# Substitutions in an antibody Fv against the BON domain of DR_0888

The target was the BON domain of DR_0888, an uncharacterized protein from Deinococcus radiodurans. The site spanned a positively charged helix face, neighbouring strands and adjoining loops. All structures were computed, and every statement about binding rests on prediction rather than measurement.

Target sequence: DTSRIAKAVLSAIRGNGELANNPIDVLQSGNSVILRGAVDSDHELRLAEQLARGVQGVSGVDISGLRVAQ

Starting Fv: VH: QVQLQQSGPRLVRPSQTLSLTCAISGDSITNSDLRWSWIRQSPSRGLEWLGRTYYFDDWEDDYAVSVKSRITVNPDTSRNQFTLQLNSVTPEDTALYYCARSDRETLGLGFVFDYWGQGTLVTVSS VL: QSALTQPASVSGSPGQSITISCTGTSSDRKRMEFISWYQQHPDKAPKVLLYEVSKRPSGVSSRFSGSKSGNTASLTISGLQAEDQADYHCSSVLNGRSAVFGGGTKLTVL

Structure prediction before any mutation:
């Protein structure tokens, strides 16, 4: 399904206590995912990327749509 | 030429279930890029997002905390429509109810409501 | 935590610029990244004017602009016209699963 990997990534993000309350959405492009939204720090940005890359089936992660809120 | 057409009763007695229907034309309810919401408006609370349904690998729903124990939003793919059911209503549920569409890919994170139904004023009264 | 605060009313004269504010809590700066603005005329459904603070959908006049600073987003209407008389609502995204609206602002054009 064209949404299956994105849904798994979103679940991983929502299951992480540091990220769960951030407004983050996940789009799927083939076997890659695109993260969009806002986080509180560079640490959170990298954590979101790490969680996404750790999901089975993910071949690429695009974090250009994530912003560190000012 | 997207249109959302609402229907349902305008008077509901306390403790009963409020049920409304939103029929979609110009879009498909199974389009995974779209989200289908119910929003209500009252003088005391203003606009209030209640919940949504959408297809994302499977059918998903999200509900506002304030109504989560009483609300269900159901898709009906055969009729290309979705419904609101709000149980155990009180006079505080009296409001103008809207259905609305949002688009996750082009309008924010799927919470920018670009098409709205015509609105249904529901009165909860004995 | 979920409230967005707007002034109840603002007024202006034709040709002037006015600004409507929408303020969230200090602990929720990331939600302010996704502020949207809606215009609602009497007896009509809301119509989106701006999303993601300042982005304007196709067909919306450039007289409508948006900005934010800290926990406050602002809608500015320049070249005020009689037909701008309406209610204006801000909204934001909570945790990616829900939305919240401000209380609304009635704009009167004198």
């Amino acid at each position: 399904d064209t949404s299956r990997i994105a849904k798994a990534v979103l679940s991983a993000i929502r299951g992480n206590g540091e990220l769960a309350n951030n407004p983050i959405d996940v789009l799927q492009s083939g076997n890659s995912v695109i993260l969009r939204g806002a986080v509180d720090s560079d640490h959170e940005l990298r954590l979101a990327e790490q969680l996404a890359r750790g999901v089975q089936g993910v071949s690429g992660v695009d974090i250009s749509g994530l912003r560190v809120a000012q | 030429q997207v249109q959302l057409q609402q229907s349902g009763p305008r008077l509901v007695r306390p403790s009963q279930t409020l049920s409304l229907t939103c029929a979609i034309s110009g879009d498909s309810i199974t389009n995974s890029d779209l989200r289908w919401s119910w929003i209500r408006q009252s003088p005391s609370r203003g606009l209030e997002w209640l919940g949504r349904t959408y297809y994302f690998d499977d059918w998903e729903d999200d509900y506002a905390v304030s109504v989560k124990s009483r609300i269900t939003v159901n898709p009906d793919t055969s009729r290309n429509q979705f419904t609101l059911q709000l149980n155990s209503v009180t006079p505080e549920d009296t409001a103008l109810y809207y259905c609305a569409r949002s688009d996750r890919e082009t309008l924010g994170l799927g919470f920018v409501f670009d098409y709205w139904g015509q609105g249904t004023l529901v009165t909860v009264s004995s | 935590q979920s409230a967005l605060t707007q002034p109840a009313s603002v007024s202006g004269s034709p040709g002037q610029s006015i600004t409507i504010s929408c303020t969230g809590t200090s602990s929720d700066r990331k939600r302010m990244e996704f502020i949207s603005w809606y215009q609602q005329h009497p007896d009509k459904a809301p119509k989106v004017l701006l999303y993601e603070v300042s982005k304007r959908p196709s067909g919306v006049s450039s007289r409508f602009s948006g900005s934010k600073s800290g926990n406050t987003a602002s809608l500015t209407i320049s070249g005020l016209q009689a037909e701008d008389q309406a209610d204006y609502h801000c909204s934001s995204v909570l945790n990616g699963r829900s939305a919240v609206f401000g209380g609304g602002t009635k704009l009167t054009v004198l």

Numbering is sequential along each chain. Antibody residues are marked VH or VL, and unmarked residues belong to the target. Each mutant was compared with the parent sequence, the best design up to that point.

## VH Tyr55Phe + VH Arg104Ser + VL Glu52Tyr

VH Arg104 touched Val26, Leu27 and Arg36, VL Glu52 formed a salt bridge with Arg36, and VH Tyr55 had no stable contact. The mutant ranked about level with the parent sequence and was set aside. VH Ser104 kept only a backbone hydrogen bond to Arg36, and the salt bridge disappeared, suggesting that the lost contacts were dispensable here.

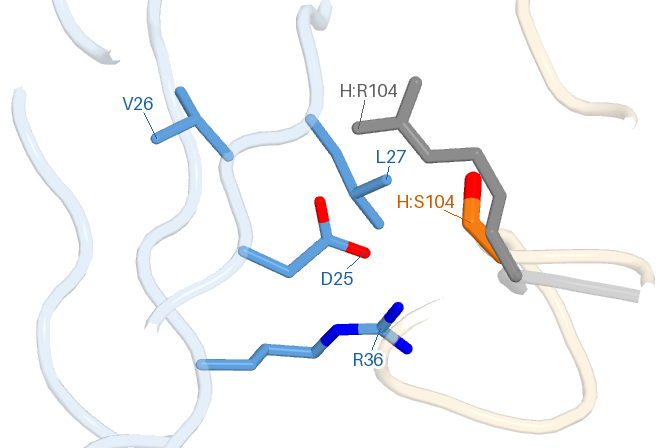
VH Arg104Ser is shown with the old side chain gray, the new one orange, and target Asp25, Val26, Leu27 and Arg36 blue. These views use one predicted model apiece and draw its polar contacts as dashes; the text goes by what most predictions agree on, which may be fewer bonds.

## VH Gly108Phe + VL Phe34Gln + VL Arg97Glu

The VH Gly108 backbone bonded to Arg36, VL Phe34 lay against Pro23 and Gly37, and VL Arg97 touched Arg14. This combination came out far behind in the prediction. VH Phe108 spread over Pro23 to Asp25, Arg36 and Gly37, while VH Asp57 lost its helix contacts. The added bulk may have displaced the Fv, although no substitution was isolated.

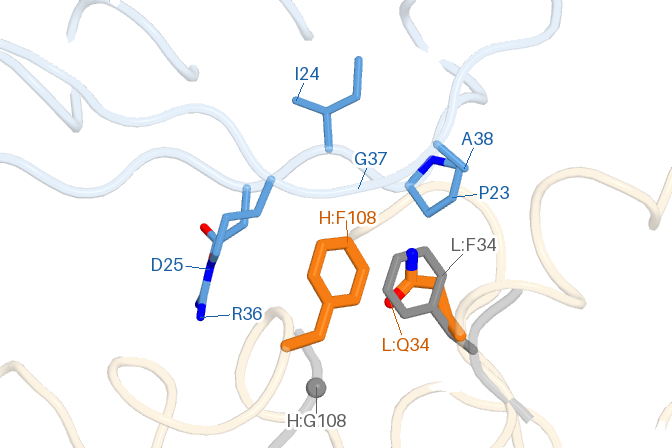
VH Gly108Phe and VL Phe34Gln are shown near target Pro23, Asp25, Arg36 and Gly37.

## VH Arg104Tyr + VH Leu109Asn + VL Arg29Asn

VH Arg104 and VL Arg29 hydrogen-bonded to the backbones of Val26 and Gln70, respectively, and VH Leu109 covered Pro23, Arg36 and Gly37. The mutant was expected to be a much weaker binder. It could not be placed reliably on the target, so contacts offered no explanation.

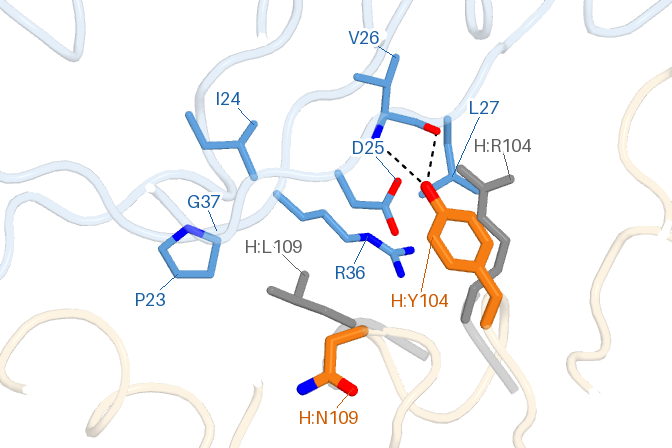
VH Arg104Tyr and VH Leu109Asn appear with target Pro23 to Leu27, Arg36 and Gly37.

## VH Ser32Asp + VH Leu107Phe + VH Leu109Phe

VH Ser32 grazed Ser3, VH Leu107 had no lasting contact, and VH Leu109 met Pro23, Arg36 and Gly37. The modelled interaction hardly changed, and the parent sequence stayed. VH Asp32 bonded to Ser3 but approached the like-charged Asp1, while VH Phe109 lay along Pro23 to Asp25. Gains and losses may have cancelled.

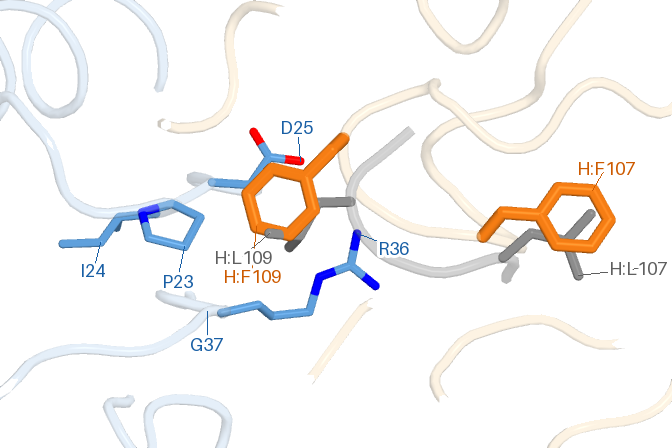
VH Leu109Phe and VH Leu107Phe are drawn with target Pro23 to Asp25, Arg36 and Gly37.

## VH Phe56Asp + VL Val93Thr + VL Gly96Ser

VH Phe56 rested on Ser3, Ala6 and Lys7, VL Val93 grazed Pro23, and the VL Gly96 backbone bonded to Arg14. The mutant ranked about the same and was not kept. VH Asp56 hydrogen-bonded to Ser3 and Lys7, and VL Ser96 to Arg14 and Ile24. Lost helix packing by VH Asp57 possibly offset these bonds.

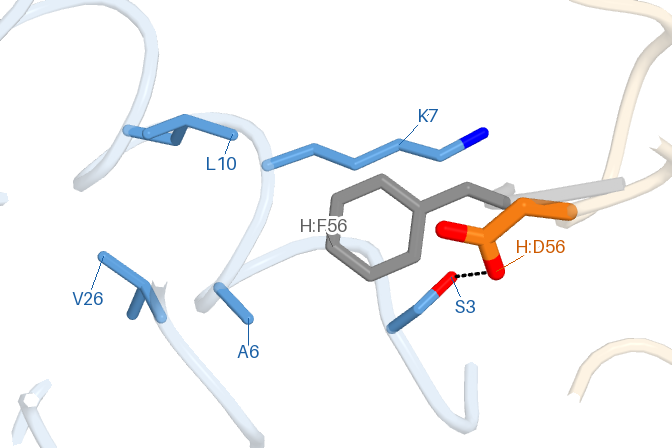
VH Phe56Asp is shown beside target Ser3, Ala6, Lys7 and Leu10.

## VH Leu107Phe

VH Leu107, in CDR-H3, had no regular target partner. Replacing it left the prediction essentially unchanged, and leucine was retained. The ring only brushed Arg36, consistent with a peripheral position.

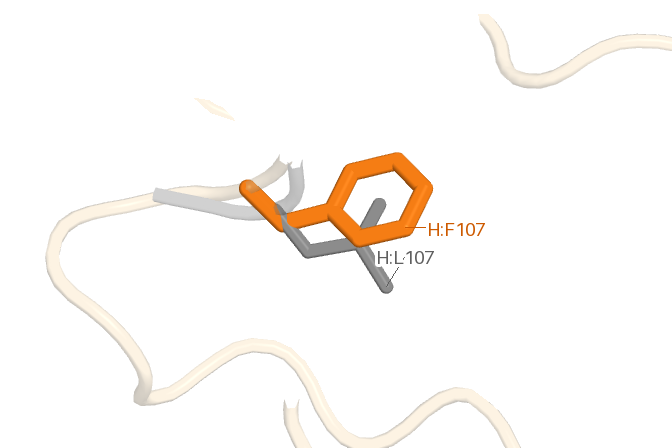
VH Leu107Phe is shown with no target residue near enough to draw.

## VH Leu109Thr + VL Arg29Ser + VL Glu33His

VH Leu109 covered the Pro23 patch, VL Arg29 bonded to Gln70, and VL Glu33 paired with Arg67. The mutant came out roughly even in the prediction and was dropped. The smaller side chains made marginal contact, while VL His33 leaned on Arg67. New packing by VL Phe34 and VL Val93 may have compensated.

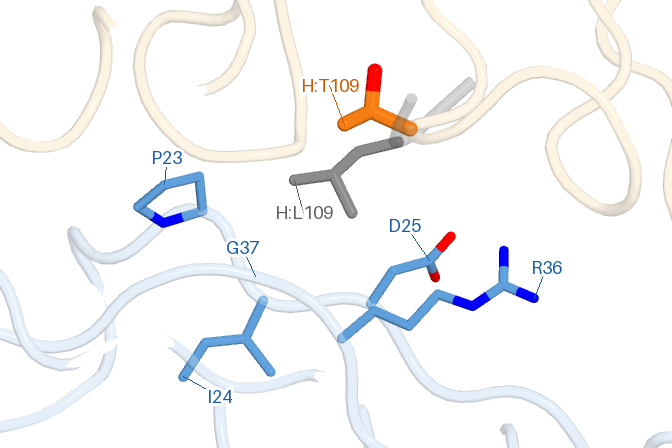
VH Leu109Thr appears near target Pro23 to Asp25, Arg36 and Gly37.

## VH Phe56Asp + VL Phe34Leu + VL Gly96Ser

VH Phe56 lay on the helix, VL Phe34 touched Pro23 and Gly37, and VL Gly96 bonded to Arg14. This mutant was a better predicted binder and became the parent sequence. VH Asp56 bonded to Ser3 and Lys7, VL Ser96 bonded to Arg14, and VL Leu34 contacted Pro23 and Ala38. The earlier mutant sharing VH Asp56 and VL Ser96 had made no headway, so the difference probably came from adding VL Leu34 or keeping VL Val93, both nonpolar neighbours of Pro23.

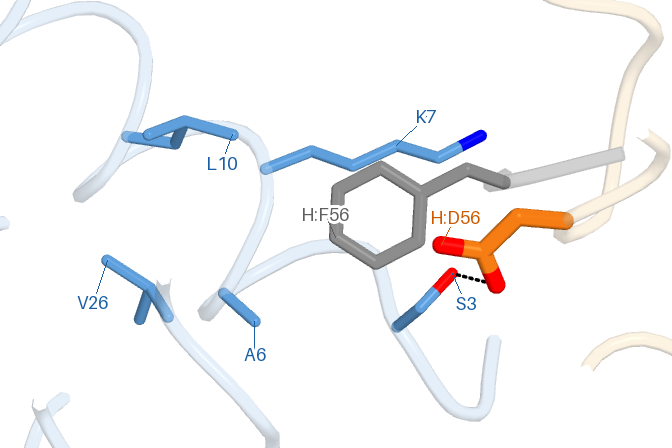
VH Phe56Asp is drawn with target Ser3, Ala6, Lys7 and Leu10.

## VH Leu109Phe

VH Leu109 now spanned Pro23 to Asp25, Arg36 and Gly37. With phenylalanine, the modelled interaction got weaker. The ring kept only Arg36 and Gly37, and VH Asp56 lost its bond to Ser3. Because the same substitution had been tolerated in an earlier combination, its fit probably depended on the surrounding residues.

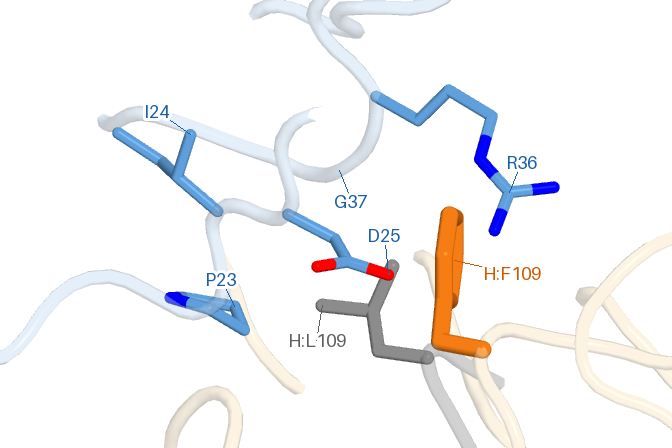
VH Leu109Phe is shown among target Pro23 to Asp25, Arg36 and Gly37.

## VH Asp58Glu + VH Leu107Phe + VH Gly108Val

VH Asp58 grazed Lys7, VH Leu107 now touched Arg36, and VH Gly108 had no persistent contact. The mutant ranked higher, and all three substitutions were carried forward. VH Val108 settled against Arg36, and VH Leu109 gained a backbone hydrogen bond to Asp25. The other two new side chains scarcely reached the target, making valine a plausible but unproven contributor.

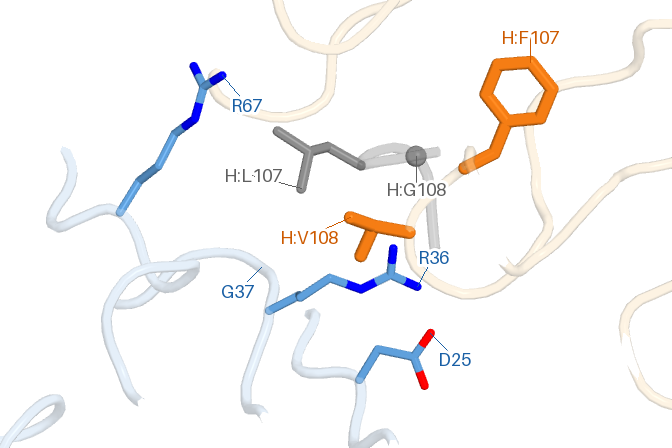
VH Gly108Val and VH Leu107Phe appear with target Asp25, Arg36, Gly37 and Arg67.

## VL Lys30Tyr

VL Lys30 ran along Asn22, Pro23, Ala38 and Val39 to a salt bridge with Asp40. Predicted binding held steady, and lysine stayed. Tyrosine kept Pro23 and Ala38 and bonded to the Asn21 backbone, perhaps making up for the salt bridge.

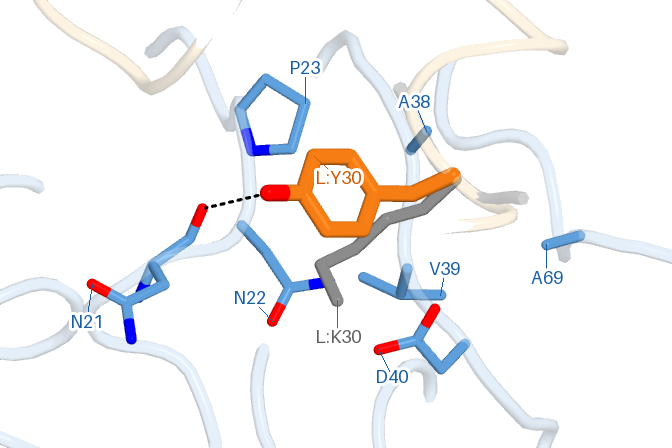
VL Lys30Tyr is shown near target Asn21 to Pro23 and Ala38 to Asp40.

## VH Arg104Lys + VH Thr106Asp + VL Leu34Ser

VH Arg104 by now formed a salt bridge with Asp25, VH Thr106 brushed Arg36, and VL Leu34 touched Pro23. The result was a poorer predicted binder. VH Lys104 preserved the arginine's bonds, but neither VH Asp106 nor VL Ser34 held a contact. Lost packing against Pro23, and between VH Val108 and Arg36, may have contributed.

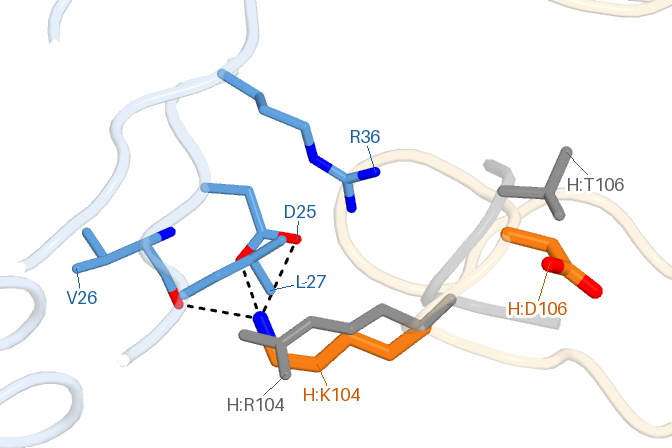
VH Arg104Lys and VH Thr106Asp are drawn with target Asp25 to Leu27 and Arg36.

## VH Arg104Asn + VH Val108Asp + VL Lys30Phe

VH Arg104 paired with Asp25, VL Lys30 paired with Asp40, and VH Val108 rested on Arg36. The mutant ranked far lower. VH Asp108 gained salt bridges with Arg36 and Arg67, but those to the target aspartates vanished, and VH Asn104 reached neither Val26 nor Leu27. Together, these losses probably outweighed the gain.

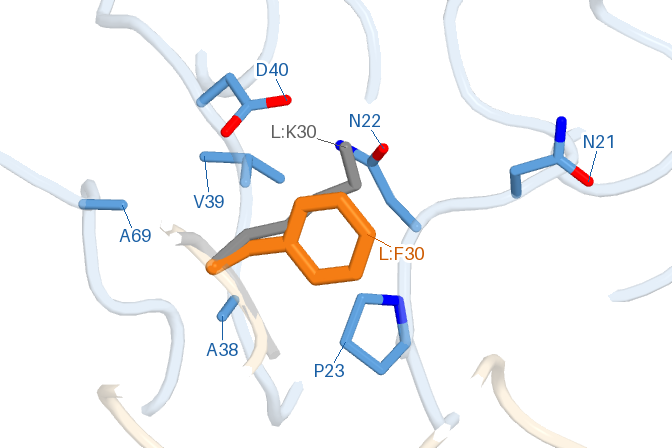
VL Lys30Phe appears beside target Asn22, Pro23, Ala38 and Asp40.

## VL Val93Pro

VL Val93, in CDR-L3, sat against Pro23. Proline came out ahead in the prediction and entered the parent sequence. It kept that contact, while VL Asn95 reached Asn21, VL Glu33 bonded to Gln70 and VH Glu58 paired with Lys7. Proline restricts the backbone and may have held the loop in a favorable shape.

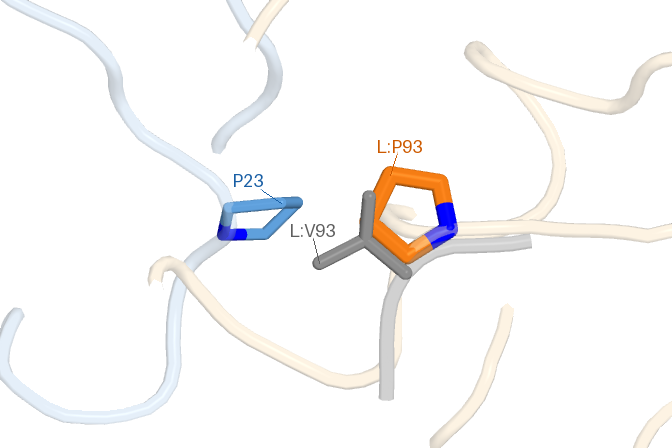
VL Val93Pro is shown with target Pro23.

## VH Val108Asp

VH Val108 lay against Arg36. Aspartate was expected to bind about equally well and was not adopted. It formed salt bridges with Arg36 and Arg67, possibly offset by the cost of burying charge and the lost bond between VH Leu109 and Asp25. This suggested that the earlier large drop involved VH Arg104Asn, VL Lys30Phe or both.

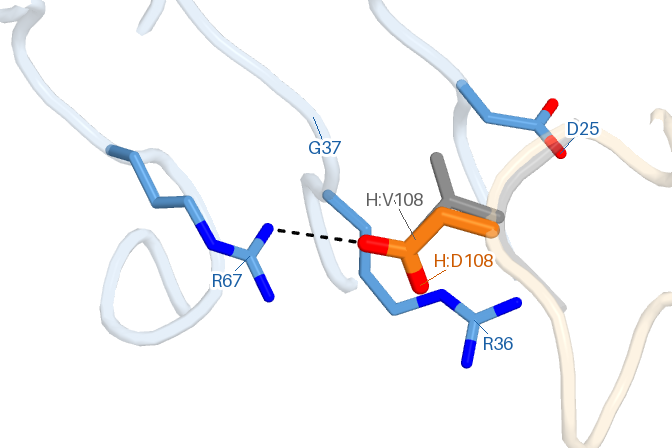
VH Val108Asp is drawn near target Asp25, Arg36, Gly37 and Arg67.

## VH Asp56Gln + VH Arg104Tyr + VL Lys30Trp

VH Asp56 bonded to Ser3 and Lys7, while VH Arg104 and VL Lys30 paired with Asp25 and Asp40. The modelled interaction weakened. VH Gln56 lost the Ser3 bond, and the aromatic residues offered the aspartates hydrogen bonds in place of salt bridges. Poorer charge pairing was again a likely cause, though the substitutions were not separated.

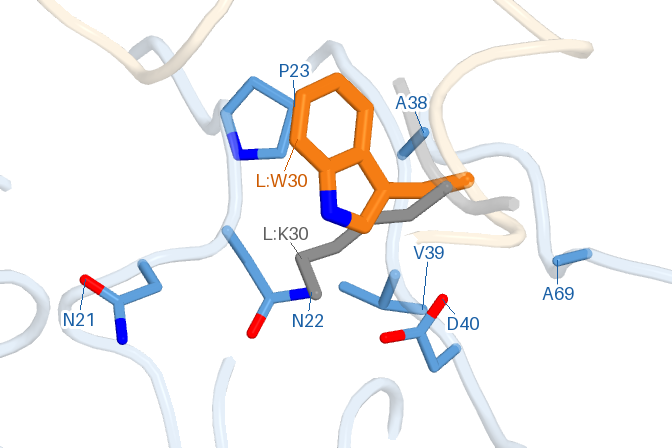
VL Lys30Trp appears with target Pro23 and Ala38 to Asp40.

## The final design and what the predictions favored

The best design was the VL Val93Pro mutant, which ranked far higher than the start and had a confidently predicted interface. It carried VH Phe56Asp + VH Asp58Glu + VH Leu107Phe + VH Gly108Val + VL Phe34Leu + VL Val93Pro + VL Gly96Ser.

Final Fv: VH: QVQLQQSGPRLVRPSQTLSLTCAISGDSITNSDLRWSWIRQSPSRGLEWLGRTYYDDEWEDDYAVSVKSRITVNPDTSRNQFTLQLNSVTPEDTALYYCARSDRETFVLGFVFDYWGQGTLVTVSS VL: QSALTQPASVSGSPGQSITISCTGTSSDRKRMELISWYQQHPDKAPKVLLYEVSKRPSGVSSRFSGSKSGNTASLTISGLQAEDQADYHCSSPLNSRSAVFGGGTKLTVL

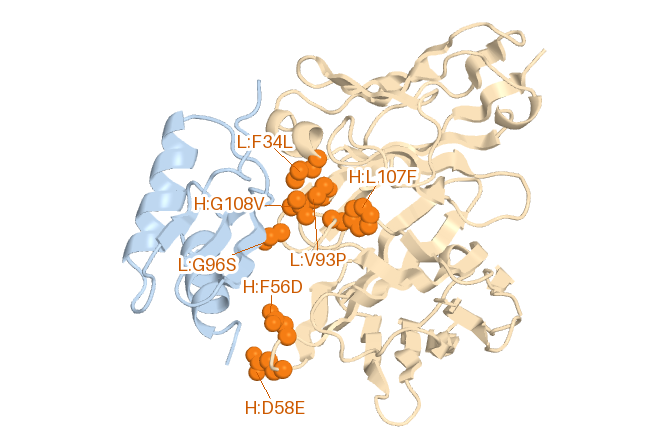
The final complex is shown with the target pale blue, the Fv pale orange and side chains that differ from the start as orange spheres.

The predictions favored compact nonpolar side chains around Pro23 and Arg36: VL Leu34, VL Pro93, VH Leu109 and VH Val108, although aspartate served about as well at the last position. Only the proline's benefit was isolated. On the helix, they favored a polar, largely acidic set, with VH Asp56, VH Asp57, VH Glu58 and VH Glu60 facing Ser3 and Lys7, and VL Ser96 facing Arg14.

Long positive side chains, VH Arg104 and VL Lys30, suited Asp25 and Asp40. Each was replaced without penalty in one setting, but mutants lacking both fell behind. The predictions also disfavored phenylalanine at VH 109 in the improved background, and combinations that made VL 34 polar or put a large ring at VH 108. Extra hydrogen bonds or salt bridges did not by themselves ensure stronger predicted binding.